Client: The target is LYR motif-containing protein 2 from Neoptera, possibly just one domain of it: MSEKMPQATMTLKQFMLRQQVLKLYRSFLRAIRDVPDEESRKELLEWARSDFKNNKHHTDEYAIKMLISHGERQLKQLQQNVAFSR

The starting binder is a nanobody: QVQLVETGGGLVQAGGSLRLSCVASGGTSRIYEMGWFRQAPGKERDFVAGIIPVLGITYYQDSVKGRFTISRDNAKNTVYLQMNSLKPEDTAVYYCKAQKRSFLNPAADYDVWGRGTLVTVSS

Where do they meet?

Consultant: On a mostly helical surface. The binder's CDR1 loop lies against target Trp47, CDR2 reaches target Leu44 and Asn81, and CDR3 runs past target Phe28, Asp51, Phe52, Leu67 and His70. Numbering is sequential along each chain, with no antibody scheme. Every structure and binding effect here is computed, not measured.

Client: How would binding shift with tryptophan in place of Leu104, in CDR3?

Consultant: It would likely weaken greatly. The leucine rests against target Phe52, Asn55 and Leu67, whereas the tryptophan design has no reliable modelled position. The double ring may be too bulky there.

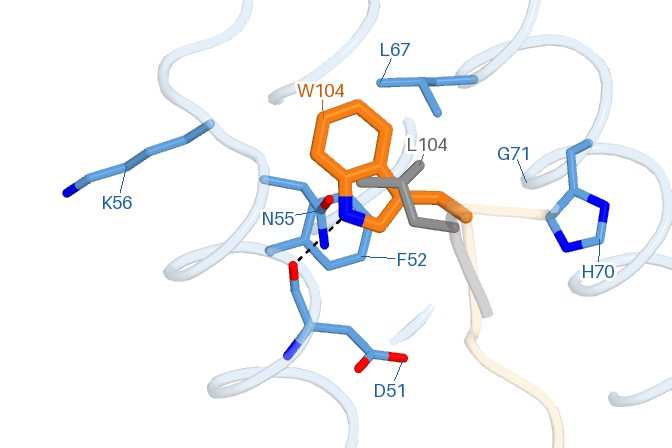
Tryptophan (orange) in place of binder Leu104 (gray), with target residues in blue, including Phe52, Asn55 and Leu67. Dashes in these pictures mark polar contacts in a single prediction; a bond that most other predictions lack is treated as absent in the text.

Client: Does binding survive lysine in place of Leu104 intact?

Consultant: No, it is predicted to weaken sharply, again with no dependable complex. Burying a charge beside target Phe52 and Leu67 is plausibly costly.

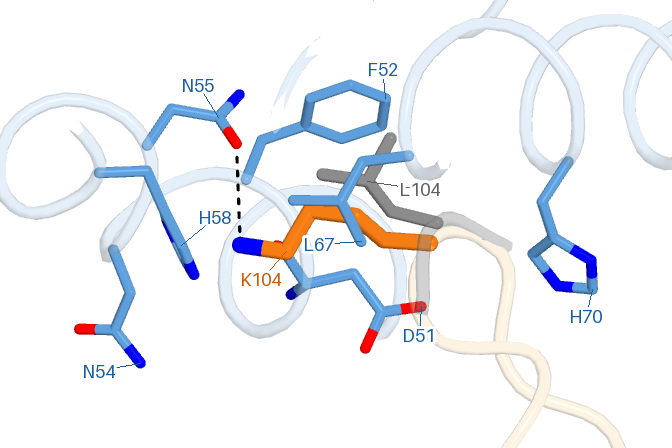
Lysine in place of binder Leu104, near target Asp51, Phe52 and Leu67.

Client: How does tyrosine in place of Leu104 alter recognition of the target?

Consultant: Predicted recognition improves, and this becomes the baseline, the design that later replacements build on and are compared with. Tyrosine keeps the leucine's partners, reaches target Val21 and Leu24, and adds a backbone hydrogen bond to target Asp51, as does neighbouring binder Asn105. Its flat ring seems to fill the hydrophobic pocket more completely.

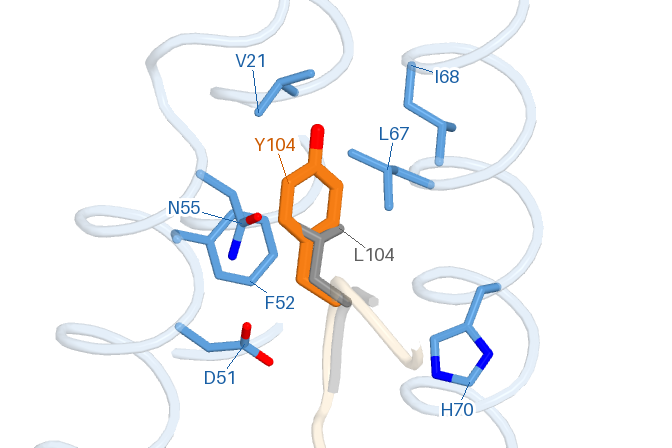
Tyrosine in place of binder Leu104, near target Val21, Phe52 and Leu67.

Client: What would isoleucine in place of Tyr32, in CDR1, do to binding?

Consultant: It would likely weaken it. Isoleucine still touches target Trp47 but has no hydroxyl to keep the hydrogen bond to target Asn81. Binder Ser102 also loses its backbone bond to target His70. A new salt bridge from binder Lys76 to target Glu43 apparently cannot compensate.

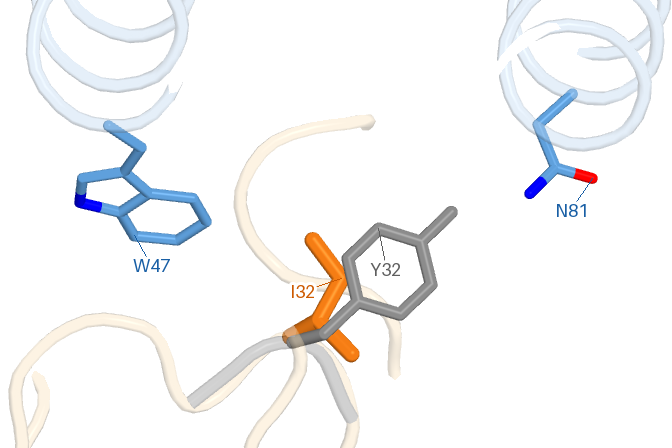
Isoleucine in place of binder Tyr32, with target Trp47 and Asn81.

Client: Does binding hold with arginine in place of Ile31 and leucine in place of Asn105?

Consultant: Yes, and it is predicted to improve, so both enter the baseline. In CDR1, the isoleucine only grazes target Trp47, while arginine lies against it and pairs its positive charge with target Asp51. In CDR3, leucine trades the asparagine's hydrogen bonds for contact with target Asp51 and Asn54. Binder Arg30 moves from target Trp47 to Ser40 and Glu43, and binder Tyr32 loses its partners. Neither replacement can take sole credit.

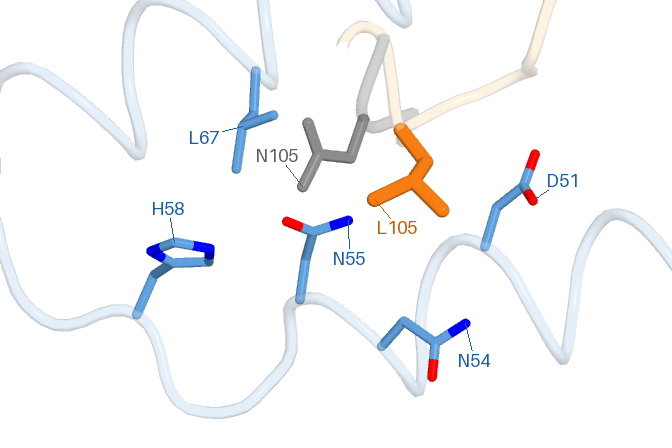
Leucine in place of binder Asn105, near target Asp51, Asn54 and Asn55.

Client: How does recognition change with tryptophan in place of Phe103 and arginine in place of Leu105?

Consultant: It worsens greatly in the prediction. The phenylalanine sits among target Phe28, Leu44, Trp47 and Ala48. Tryptophan gives up Trp47 and reaches target Ile32, Gln74 and Leu78. Arginine keeps the leucine's partners without forming a salt bridge, and binder Ser102 loses a hydrogen bond to target His70. The larger ring may displace the loop, but either replacement could be responsible.

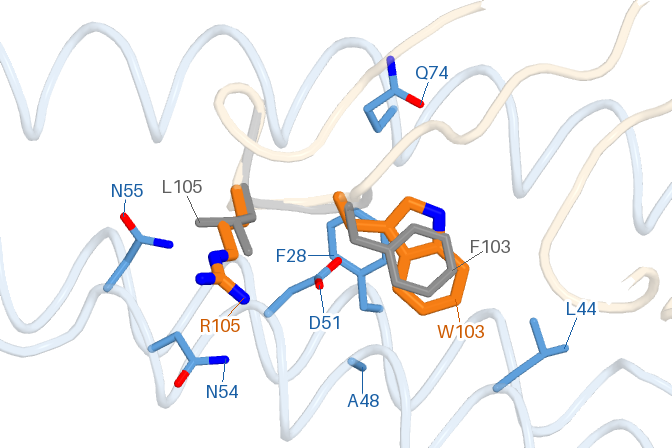
Tryptophan and arginine in place of binder Phe103 and Leu105, near target Phe28, Leu44, Asp51 and Asn54.

Client: How would binding shift with glutamine in place of Ser102 and asparagine in place of Pro106?

Consultant: It would probably fall steeply. In the baseline, the serine hydrogen bonds to target His70, and the proline leans on target Leu67 and His70. This design cannot be placed with confidence, so its contacts are unknown. Losing the rigid proline might loosen CDR3, or the longer glutamine might fit poorly.

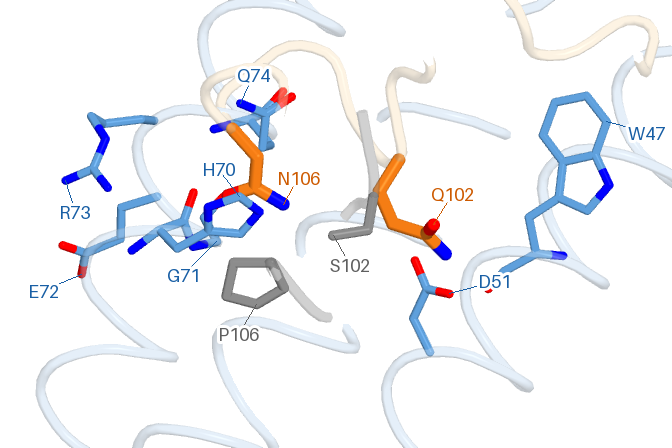
Glutamine and asparagine in place of binder Ser102 and Pro106, overlaid on the baseline pose near target Trp47, His70 and Gln74.

Client: Does binding survive leucine back in place of Tyr104?

Consultant: No, predicted binding weakens greatly. Leucine retains target Phe52, Asn55 and Leu67 but falls short of Val21 and Leu24, and binder Phe103 loses target Leu44. That supports the idea that the tyrosine's longer reach matters.

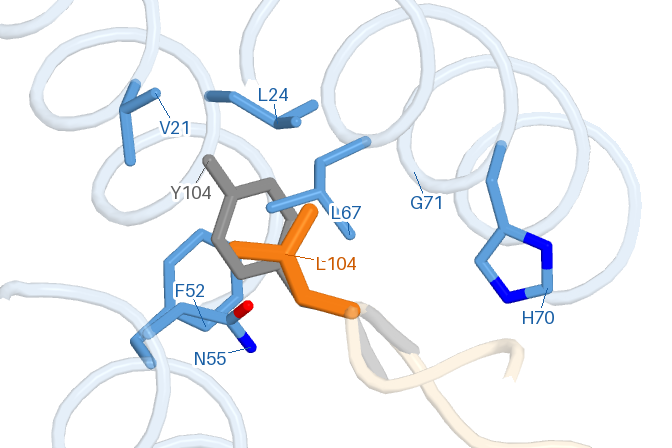
Leucine in place of binder Tyr104, near target Val21, Leu24 and Phe52.

Client: How do threonine in place of Ile52 and asparagine back in place of Leu105 alter recognition?

Consultant: Modelled recognition improves, making this the baseline. Binder position 52, in CDR2, only brushes target Asn81 either way. The asparagine leaves target Asp51 and Asn54 to touch Leu67 and hydrogen bond with Asn55, a natural pairing of amides. Binder Arg31 switches its salt bridge to target Glu43, which binder Arg30 no longer bridges, while binder Pro53 and Leu55 gain target Trp47 and Leu44 respectively. The effects of the two replacements cannot be separated.

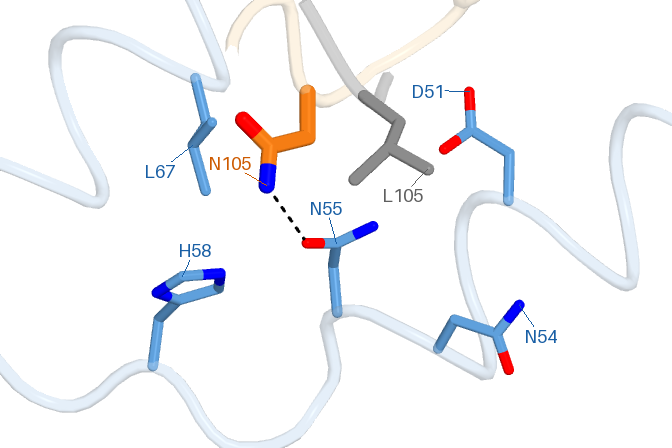
Asparagine in place of binder Leu105, near target Asp51, Asn55 and Leu67.

Client: How would binding respond to isoleucine in place of Arg31 and phenylalanine in place of Leu55?

Consultant: It would likely weaken a great deal. Isoleucine loses the arginine's hold on target Glu43 and Trp47, and binder Arg30 lets go of target Ser40 and Glu43. In CDR2, phenylalanine keeps target Asn81 and Val82 but exchanges hydrophobic Val35 and Leu44 for Ser85. Both changes could contribute.

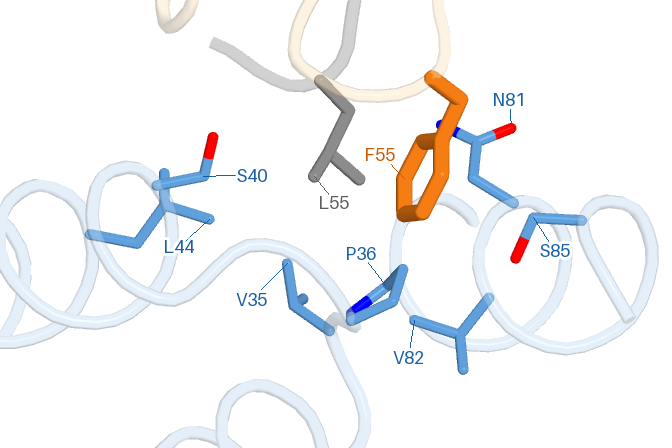
Phenylalanine in place of binder Leu55, near target Val35, Leu44, Val82 and Ser85.

Client: Does binding withstand isoleucine in place of Arg31 with phenylalanine in place of Tyr104?

Consultant: No, a large loss is predicted. The salt bridge from binder position 31 to target Glu43 disappears, although binder Arg30 forms one instead. Phenylalanine stays in the pocket, losing target Val21 while meeting Tyr25 and Phe28. Since the arginine goes too, this does not establish that the tyrosine's hydroxyl is needed.

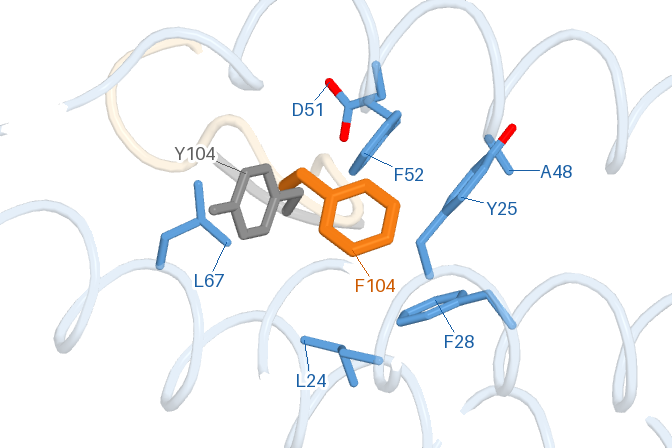
Phenylalanine in place of binder Tyr104, near target Leu24, Tyr25, Phe28 and Phe52.

Client: How does asparagine in place of Ile57, in CDR2, affect recognition?

Consultant: Predicted recognition is about the same, so the baseline keeps isoleucine. Both side chains touch target Phe84, and asparagine replaces packing against target Asn81 with a hydrogen bond to its backbone. It looks like an even trade.

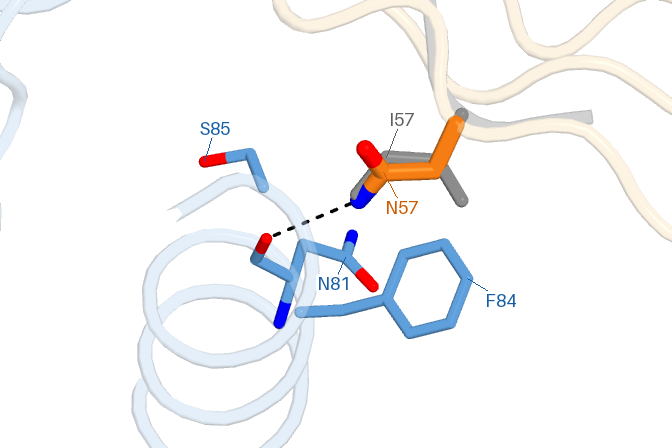
Asparagine in place of binder Ile57, with target Asn81, Phe84 and Ser85.

Client: How would binding shift with tyrosine in place of Arg31 and asparagine in place of Asp109?

Consultant: It would probably weaken. Tyrosine offers target Glu43 a neutral hydrogen bond instead of a salt bridge and loses target Trp47, though binder Arg30 takes up the charge pairing. Binder Tyr104 also loses its backbone bond to target Asp51. Position 109, in CDR3, hardly meets target His70 either way, so the arginine's loss is the likelier cause, though it is not isolated.

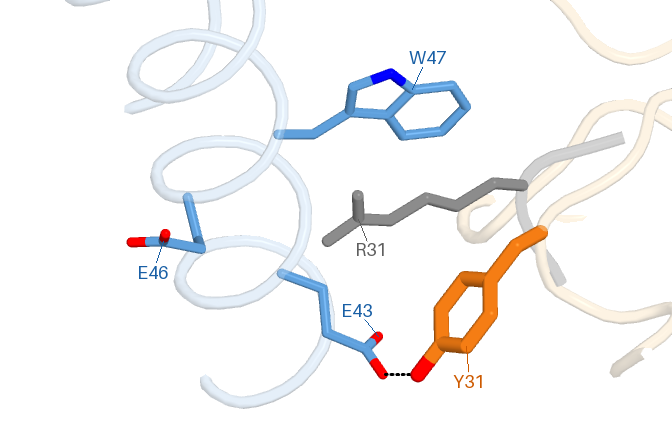
Tyrosine in place of binder Arg31, with target Glu43, Glu46 and Trp47.

Client: Does binding survive glycine in place of Ser102 intact?

Consultant: Yes, essentially intact in the prediction, and the baseline stays as it is. The hydrogen bond to target His70 comes from the binder's backbone, which glycine also supplies. Nearby CDR3 contacts rearrange with little apparent net effect.

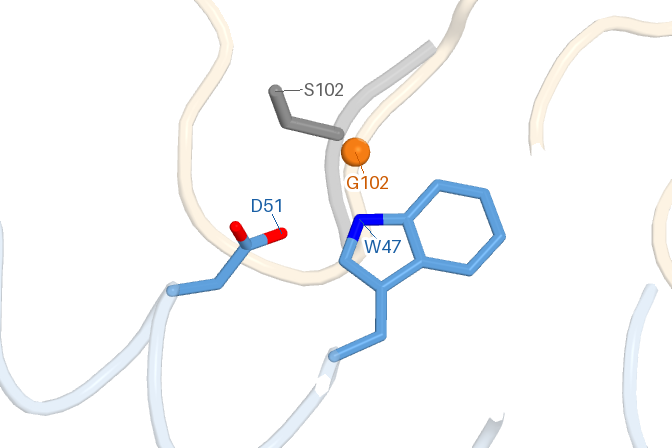
Glycine in place of binder Ser102, with target Trp47 and Asp51.

Client: What happens to recognition with valine in place of Leu55 and phenylalanine in place of Ser102?

Consultant: It is predicted to worsen greatly. The leucine nestles among target Val35, Leu44, Asn81 and Val82, a patch the shorter valine scarcely reaches. Phenylalanine keeps the backbone bond to target His70 and touches Asp51, but binder Asn105 loses its bond to target Asn55 and its contact with Leu67. A gap at CDR2, crowding in CDR3, or both could explain it.

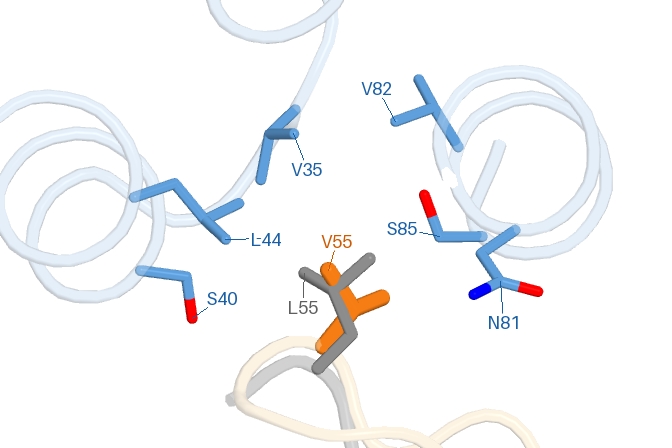
Valine in place of binder Leu55, near target Val35, Leu44, Asn81 and Val82.

Client: How would binding shift with alanine in place of Arg31 and glutamate in place of Tyr104?

Consultant: It would likely weaken severely, and no trustworthy complex emerges. Alanine cannot reproduce the salt bridge to target Glu43, and glutamate would bring a negative charge into the tyrosine's hydrophobic pocket, near target Asp51. Both explanations rest on chemistry alone.

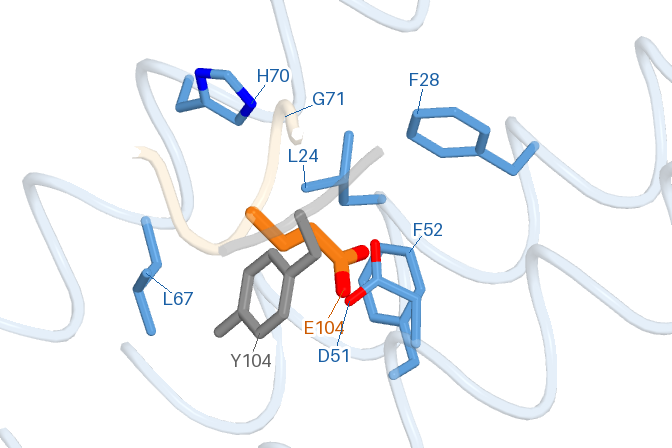
Glutamate in place of binder Tyr104, overlaid on the baseline pose near target Leu24, Asp51, Phe52 and Leu67.

Client: Which design comes out best overall?

Consultant: The one with arginine in place of Ile31, threonine in place of Ile52 and tyrosine in place of Leu104. It is predicted to bind far better than the start, with a confidently modelled interface: QVQLVETGGGLVQAGGSLRLSCVASGGTSRRYEMGWFRQAPGKERDFVAGITPVLGITYYQDSVKGRFTISRDNAKNTVYLQMNSLKPEDTAVYYCKAQKRSFYNPAADYDVWGRGTLVTVSS

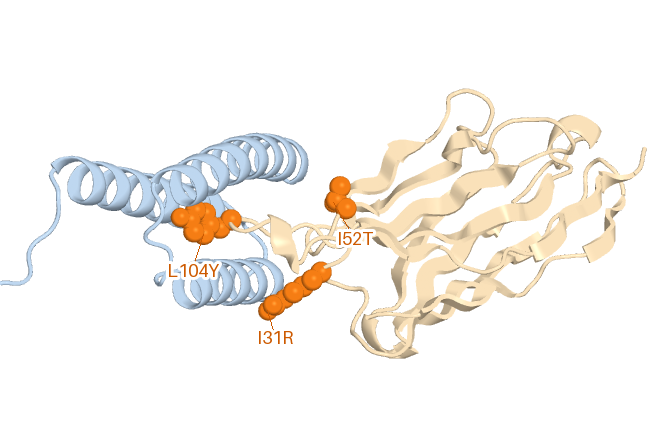
The whole final complex, with the target pale blue, the binder pale orange and side chains that differ from the start as orange spheres.

Client: What does this target want from a binder?

Consultant: The predictions favor an aromatic pair in CDR3: Phe103 against target Phe28, Trp47 and Ala48, and Tyr104 reaching past target Phe52 to Val21 and Leu24. The tyrosine has the clearest support. On evidence from paired replacements, they also favor a positive Arg31 beside target Glu43 and Trp47, a medium-sized hydrophobic Leu55 between target Val35 and Val82, a hydrogen-bonding Asn105 facing target Asn55, and Pro106 against target His70. Binder position 57 accepts isoleucine or asparagine, and 102 accepts serine or glycine.

They argue against charge or tryptophan at binder position 104, and against isoleucine at 32. More tentatively, avoid enlarging binder residues 102 or 103, changing the size of Leu55, or giving up Arg31.